Substitutions in an antibody Fv designed against pyridoxamine 5-phosphate oxidase

The starting design was an antibody Fv modelled against a largely helical patch of pyridoxamine 5-phosphate oxidase from Chryseobacterium aquaticum. All structures were predicted, and every outcome was computed from their interfaces rather than measured.

Target sequence: MKYCALLRGVNVKGTNMKMAEVCEVFKNAGMKDVVSVLASGNIIFSSEKNVQDLKIILEKSMSEYFNYEAFLFIKSQEEIKNLWNSNPFDKNENLHVYTFIGNNEIEKVLMNEFENSTKTENEEGKIINNIFYWQVLKGNTLDSTFGKILGRKNLKDQFTSRNINTFEKILKKL

Starting design: VH: QVQLQQSRAELARPGASVKMSCKASGYTFTEGLMQWVKQRPGQALEWIGYINPNYGYSKNNQKFKDKATLTADKSSSTAYMQLSSLTSDDSAVYYCARNDYEDSYWGQGTTLTVSS VL: DIVLTQSPAILSVTPGDSVSLSCRASQSVGVLLHWYQQRSHESPRLLITYIPYRQSGIPSRFSGNGSGTDFTLNINSVETEDFGMYFCQQDNKLPYTFGGGTKLEIK

Computed backbone of the complex, before any changes:
Amino acid sequence: MKYCALLRGVNVKGTNMKMAEVCEVFKNAGMKDVVSVLASGNIIFSSEKNVQDLKIILEKSMSEYFNYEAFLFIKSQEEIKNLWNSNPFDKNENLHVYTFIGNNEIEKVLMNEFENSTKTENEEGKIINNIFYWQVLKGNTLDSTFGKILGRKNLKDQFTSRNINTFEKILKKL
Amino acid sequence: QVQLQQSRAELARPGASVKMSCKASGYTFTEGLMQWVKQRPGQALEWIGYINPNYGYSKNNQKFKDKATLTADKSSSTAYMQLSSLTSDDSAVYYCARNDYEDSYWGQGTTLTVSS
Amino acid sequence: DIVLTQSPAILSVTPGDSVSLSCRASQSVGVLLHWYQQRSHESPRLLITYIPYRQSGIPSRFSGNGSGTDFTLNINSVETEDFGMYFCQQDNKLPYTFGGGTKLEIK
Repeated sequence: MKYCALLRGVNVKGTNMKMAEVCEVFKNAGMKDVVSVLASGNIIFSSEKNVQDLKIILEKSMSEYFNYEAFLFIKSQEEIKNLWNSNPFDKNENLHVYTFIGNNEIEKVLMNEFENSTKTENEEGKIINNIFYWQVLKGNTLDSTFGKILGRKNLKDQFTSRNINTFEKILKKL
Repeated sequence: QVQLQQSRAELARPGASVKMSCKASGYTFTEGLMQWVKQRPGQALEWIGYINPNYGYSKNNQKFKDKATLTADKSSSTAYMQLSSLTSDDSAVYYCARNDYEDSYWGQGTTLTVSS
Repeated sequence: DIVLTQSPAILSVTPGDSVSLSCRASQSVGVLLHWYQQRSHESPRLLITYIPYRQSGIPSRFSGNGSGTDFTLNINSVETEDFGMYFCQQDNKLPYTFGGGTKLEIK
């Protein structure tokens, strides 16, 4: 079965992880057909192991090789299709759309934080199919109140975020 | 084919230091971790630590924190373990090992005897 | 430290018998449990990694199962080359630890 691992914290603590080295860690952990997509840490691979085992094995292998506490999320091809297709926002060249991958119910936690944040112009959040999508004006991602909330210590380890266009690129290589 | 060739048996006096080597061939040395394991006669295996030969950092079992120092030389594809302040408890066979999903490779072991 | 307790300590069998070796962890190691064989005067040989996955070149008579804290190595129809020591190892938490071993010997 084909999967995509979505890494969190690829460039944390001043370390630049090379995607070639990440791919080698995945191969050494028994993953097949390993290919990276973008420098943000999207690793396509094949395995016969179940997803729970894959998460354990890959986080441990990454943590050992790169000497940090690795977090990643593993999504099947169908889950990646759903992340891409459930986007509720029309394409707009002035806006980014982000989505969030995390623990069960993370979409509700993020929506609650978003609802309680001060909004910038054109900023919207929606839940579709248990997925939280955030639309924000290009340039305002880090300057928005919600953008700053995403970095809180009690929240940041529970998810990773991607621009929606990342999933289109992943699907082309799956 | 992958090989891990360890240095010859060592005879040492209490209080001395020894440095053992583990030369890797048949794979890219920097792509995996190198582990070190102790085995006293008739006893179970004991994990000493590992080194990442690409970045040079190591993780040691706390029991061996001040006993074993792990290093690696990329240019010779060789990992080293130095044991210091030797006592008779350090008499054992020491293995280097690399494991991955497809293959597991262990050196032949280096026997250390510490006697006065 | 995570303690791995292996049982039995000694298992005496006749070639052709099928056996099960137990490894119990003092706390959960998930699937990060591995099995090694060590014949007399040889270095250890990895049999099973990341339960239940068999290493390349290991005969299909060897299989591993379990998760969490309770793990089993099965050997179906023991062959004369299988006699020796068997160790489990965990690499879920530092320091990595090995079990005390099970000696598989001829009856």

Numbering runs sequentially along each chain, not by an antibody scheme. Heavy-chain CDR-H2 lay over target E21 and the stretch from E64 to N67, while CDR-H1 and CDR-H3 met around target N28. The light-chain loops covered the target helix bearing D53, I56, I57 and K60. Each mutant was made from, and compared with, the best design so far, called the working design.

1. The first mutant was heavy-chain Y57H/Y101F. Y57, in CDR-H2, had hydrogen-bonded to the backbone of target E64, Y65 and N67; Y101, in CDR-H3, had rested against target A29 and G30, its backbone bonded to that of N28. Computed binding went up, and this became the working design. Of the tyrosine's hydrogen bonds, H57 kept only that to target Y65, while F101 retained its contacts and also reached target K49. Phenylalanine may suit this rather nonpolar surface, but neither substitution was isolated.

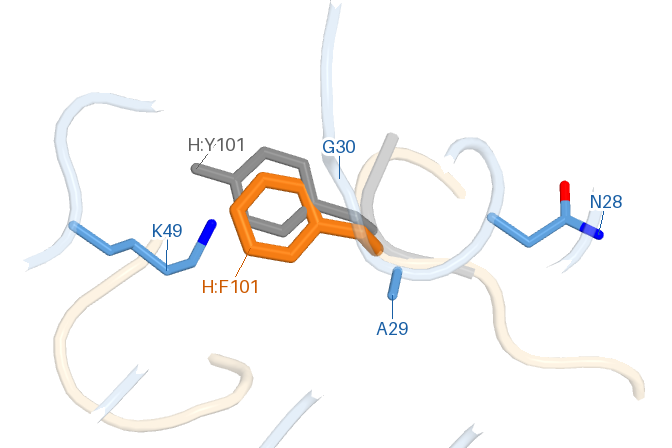
Heavy-chain Y101F beside target N28, A29, G30 and K49, with the old side chain gray, the new one orange and target residues blue. These views use one predicted model apiece and draw its polar contacts as dashes; only those that persist from model to model count as bonds in the text.

2. Heavy-chain N54Y/D100E replaced an asparagine hydrogen-bonded to target E21 and Y65 and an aspartate lying against target N28. Computed binding fell sharply, and the mutant was discarded. Y54 touched target E21 but formed neither bond, neighbouring heavy-chain Y55 left E21 for the backbone of target N16, and E100 only grazed N28. The bulky ring probably disrupted a polar network that asparagine fitted, though the longer acid may have contributed.

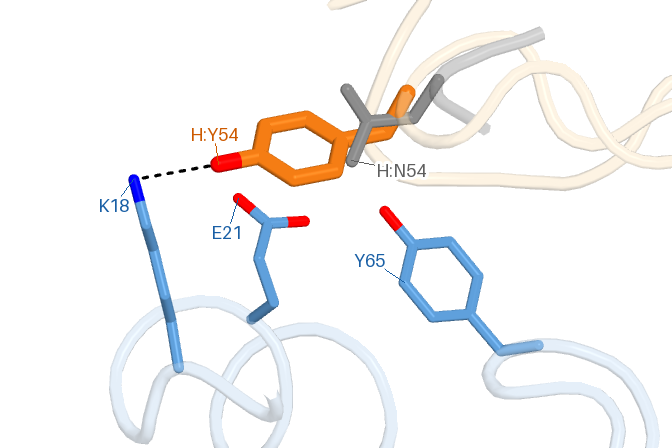
Heavy-chain N54Y with target K18, E21 and Y65.

3. In heavy-chain L33K/E102Y, the original leucine had nestled against target E64 and Y65, and the glutamate had formed a salt bridge with target K32. Computed binding went down, so neither substitution was kept. K33 paired with target E64 but lost Y65 and approached the like charge of K60, while Y102 merely touched target G30. The new ion pair apparently could not repay the loss of both a nonpolar contact and an existing salt bridge.

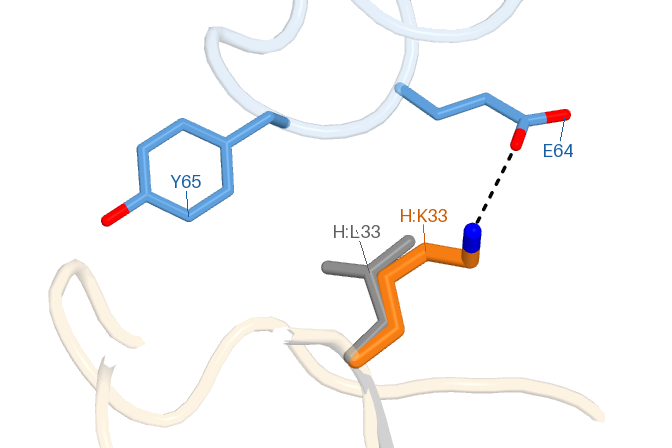
Heavy-chain L33K with target E64 and Y65.

4. Light-chain L32V/Y53D altered a leucine touching target I56 and K60 and a tyrosine lying along target K49. The result was lower computed binding, and the working design stood. The shorter V32 no longer reached target I56. D53 formed a salt bridge with target K49, which lost its contact with heavy-chain F101. Nonpolar coverage may have been worth more here than an added charge pair.

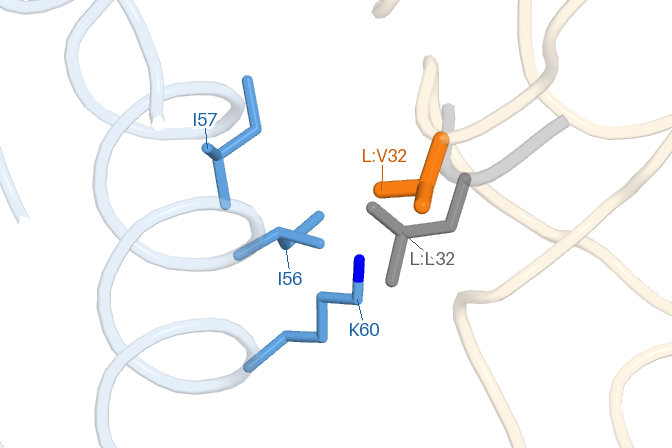
Light-chain L32V with target I56, I57 and K60.

5. Heavy-chain H57Y/R98L was combined with light-chain Y50L. H57 had bonded to the backbone of target Y65, R98 had just brushed target N28, and Y50 had covered target I57 and K60. Computed binding dropped steeply, and the mutant was set aside. Its placement was too uncertain to assign contacts. Since the starting design had accommodated heavy-chain Y57, the other substitutions were the likelier causes.

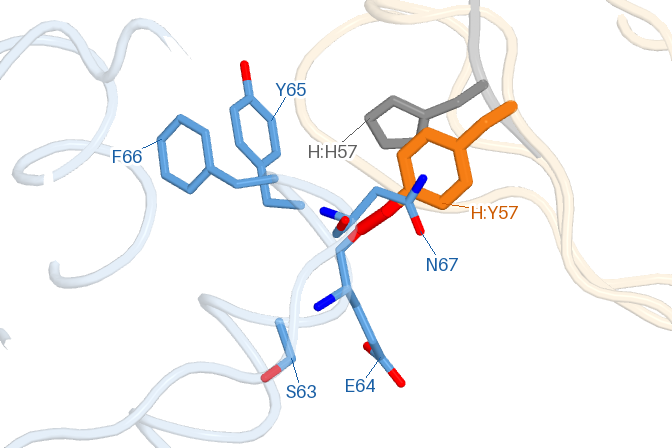
Heavy-chain H57Y with target S63, E64, Y65, F66 and N67.

6. The next mutant joined heavy-chain Y55M/R98W to light-chain Y50F. Y55 had hydrogen-bonded to target E21 and leaned on Y65 and F66; R98 and Y50 sat as before, by target N28 and by I57 and K60, respectively. A large fall in computed binding ruled it out. Again the model gave no reliable placement. Both this mutant and the previous one had replaced heavy-chain R98 and light-chain Y50, suggesting that at least one mattered, perhaps in supporting the loops.

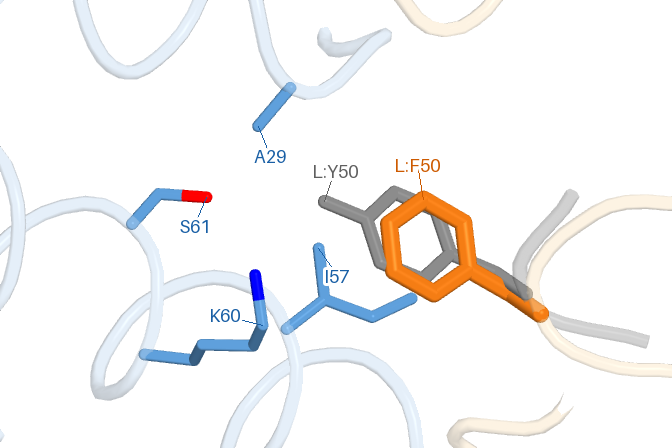
Light-chain Y50F with target A29, I57, K60 and S61.

7. Heavy-chain E31A/H57Y/F101H involved a glutamate close to the like charge of target E24, the histidine bonded to target Y65, and the phenylalanine spanning target N28 to G30 and K49. Computed binding was essentially unchanged, and the working design was retained. A31 kept its contact with target E24 and its backbone bond to N28, Y57 regained its original hydrogen bonds, and H101 touched only target G30. Relief of repulsion might have offset the lost packing, or each effect might have been small.

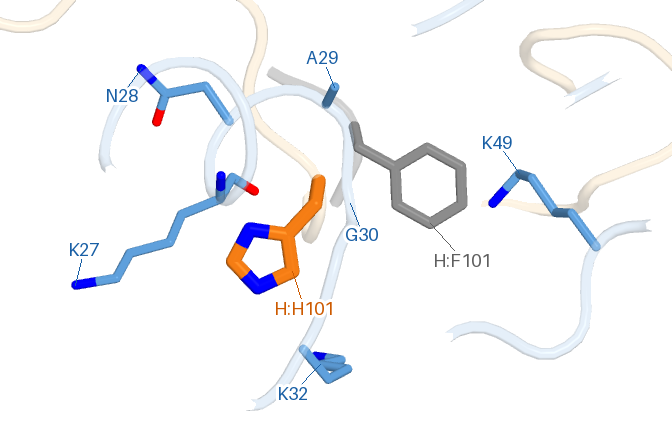
Heavy-chain F101H with target K27, N28, A29, G30, K32 and K49.

8. Heavy-chain Y50K was paired with light-chain L32R. The tyrosine had rested against target E64, and the leucine against target I56 and K60. Computed binding went far down, and the pair was rejected. No dependable arrangement of the complex emerged. Both substitutions traded packing residues for long cations, and an arginine near target K60 would plausibly be repelled, but their effects could not be separated.

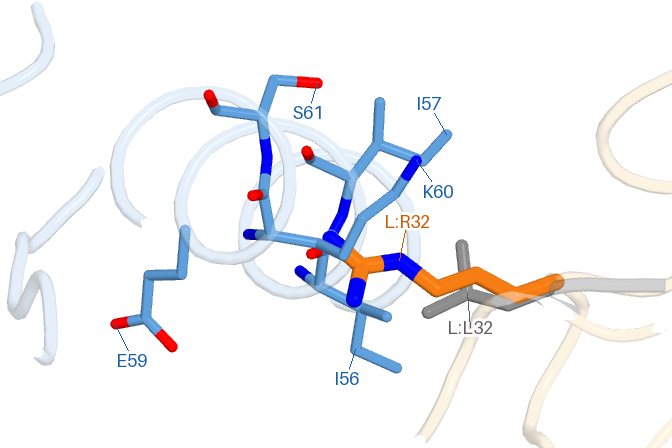
Light-chain L32R, with the mutant laid onto the earlier design's pose, beside target I56, I57, E59, K60 and S61.

9. Heavy-chain G32A/D100T was made together with light-chain G30K. G32 had grazed target Y65, D100 had lain against target N28, and light-chain G30 had lacked any consistent contact. Computed binding rose, and all three substitutions entered the working design. A32 lightly touched target N28 and Y65, T100 stayed against N28, and K30 reached target I56. The lysine's aliphatic stem may have extended coverage of that helix, and threonine removed a charge from the interface, but credit could not be assigned individually.

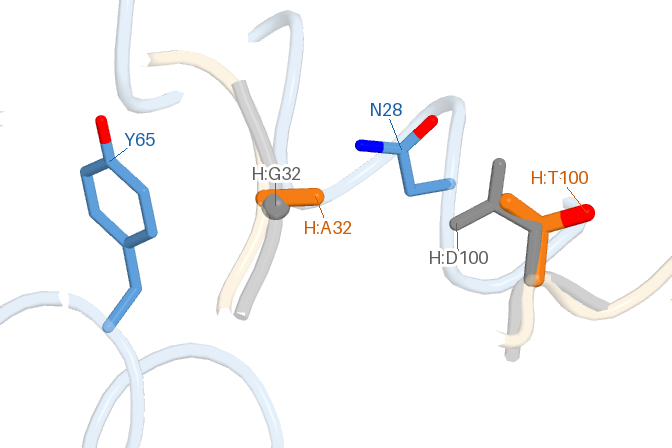
Heavy-chain D100T and G32A with target N28 and Y65.

10. Heavy-chain N54Y/T100D changed the asparagine bonded to target E21 and Y65 and the threonine beside target N28. This lowered computed binding and was not carried forward. D100 still touched target N28, but Y54 again lacked the asparagine's bonds, and heavy-chain Y55 again turned from target E21 to N16. The repetition of mutant 2's pattern implicated the tyrosine, although position 100 had changed both times.

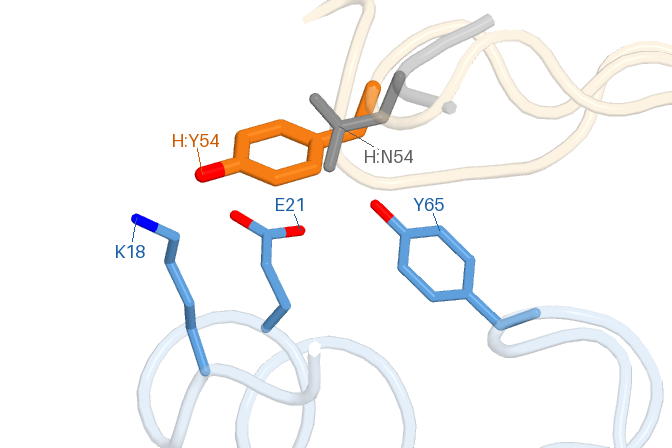
Heavy-chain N54Y with target K18, E21 and Y65.

11. Heavy-chain Y50N and light-chain Y96W replaced tyrosines that both touched target E64; Y96, in CDR-L3, had also hydrogen-bonded to it and contacted target K60. Computed binding declined, so the tyrosines stayed. Neither replacement held a stable contact with the target. Asparagine was probably too short, while tryptophan lacked the hydroxyl that had reached the carboxylate.

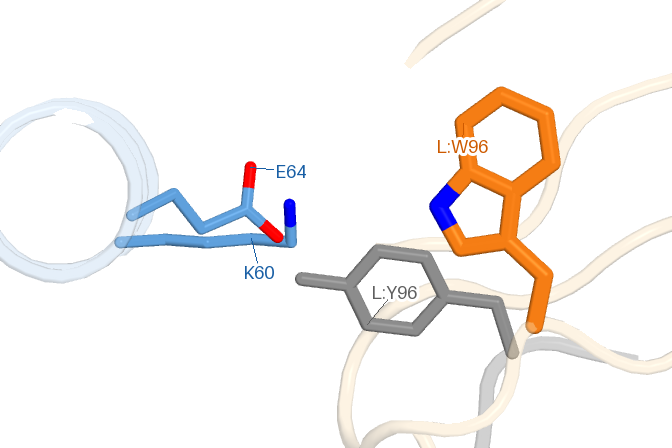
Light-chain Y96W with target K60 and E64.

12. In heavy-chain N52S/K59I, the asparagine had bonded to the backbone of target Y65 and the lysine to target N67. Computed binding went down, leaving the working design in place. The Fv shifted: S52 bonded to target E24, I59 lay against target E64, and heavy-chain T30 lost its bond to target Y65. The original polar side chains had probably helped hold CDR-H2 in register.

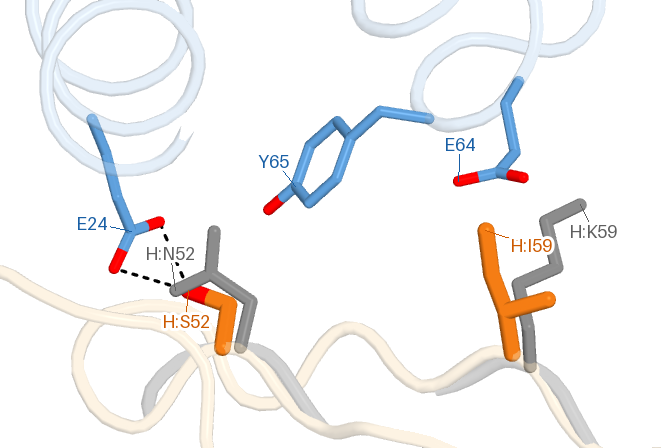
Heavy-chain N52S and K59I, with the old binder laid onto the new pose, beside target E24, E64 and Y65.

13. Heavy-chain A32G/Y55F was combined with light-chain Q55L. A32 had brushed target N28 and Y65, Y55 had bonded to target E21 while touching Y65 and F66, and Q55 had made no regular contact. Computed binding held about level, and the mutant was not adopted. G32 grazed only target Y65, and L55 remained out of contact. F55 lost target E21 but stayed against Y65 and F66, suggesting that the ring mattered more than its hydroxyl.

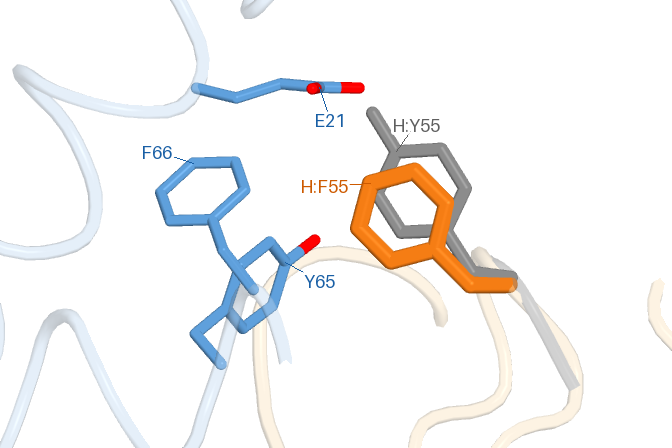
Heavy-chain Y55F with target E21, Y65 and F66.

14. Heavy-chain A32G/H57Y reverted the alanine near target N28 and Y65 and the histidine that met target Y65 and N67. There was little change in computed binding, and the working design remained. G32 lost its slight contact with target N28. Y57 recovered its bonds to the backbone of target E64 and N67, while heavy-chain Y55 packed less against target E21. Neither reverted residue appeared essential to the earlier gains.

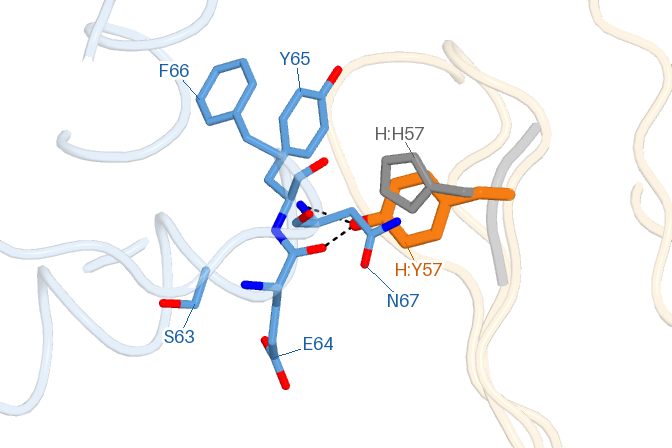
Heavy-chain H57Y with target S63, E64, Y65, F66 and N67.

15. Heavy-chain E31A/H57Y was joined by light-chain K30L. E31 had sat beside target E24, H57 against target Y65 and N67, and K30 against target I56. Computed binding stayed much the same, so nothing was carried forward. A31 removed the like-charge pairing and Y57 added hydrogen bonds, without evident benefit. L30 still touched target I56, suggesting that this contact needed an aliphatic side chain but no charge.

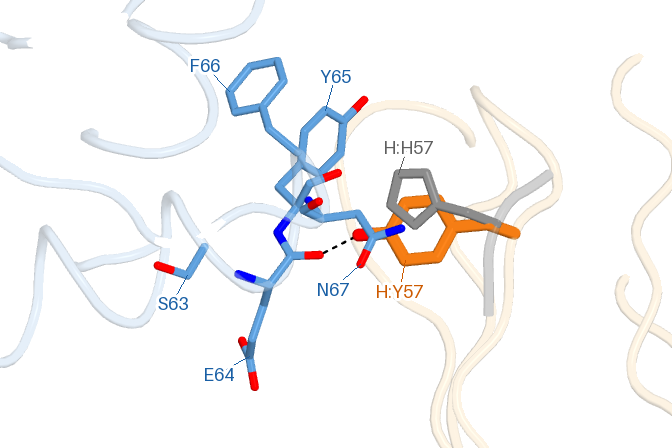
Heavy-chain H57Y with target S63, E64, Y65, F66 and N67.

The best design overall was mutant 9, carrying heavy-chain G32A/Y57H/D100T/Y101F and light-chain G30K. Its computed binding was far above that of the starting design, and its interface was predicted with confidence.

Final design: VH: QVQLQQSRAELARPGASVKMSCKASGYTFTEALMQWVKQRPGQALEWIGYINPNYGHSKNNQKFKDKATLTADKSSSTAYMQLSSLTSDDSAVYYCARNTFEDSYWGQGTTLTVSS VL: DIVLTQSPAILSVTPGDSVSLSCRASQSVKVLLHWYQQRSHESPRLLITYIPYRQSGIPSRFSGNGSGTDFTLNINSVETEDFGMYFCQQDNKLPYTFGGGTKLEIK

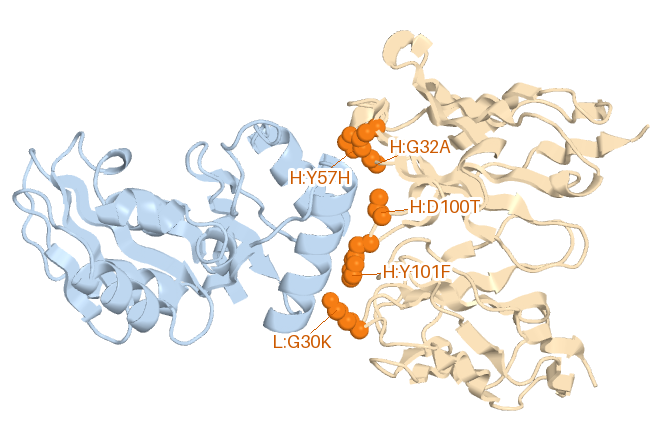
The whole final complex, with the target pale blue, the binder pale orange and side chains that differ from the start shown as orange spheres.

The predictions favored a polar, closely fitted CDR-H2 around target E21, Y65 and N67, with compact asparagines at heavy-chain 52 and 54, lysine at 59 and aromatic rings at 55 and 57. Around target K60, E64 and Y65, they favored keeping heavy-chain L33 and Y50 and light-chain Y96, beside the salt bridge from light-chain D91 to K60. Target I56 and I57 were best covered by light-chain L32, Y50 and a long side chain at 30, and target K49 by light-chain Y53. In CDR-H3, the favored combination kept heavy-chain R98, with T100 against target N28, a ring at 101 over G30, and E102 paired with K32. Heavy-chain 31 and 32 tolerated the alternatives tried. Because substitutions were always tested in groups, these preferences remained inferences, but the predictions consistently disfavored tyrosine at heavy-chain 54, charges in place of established packing residues, and the joint replacement of heavy-chain R98 and light-chain Y50.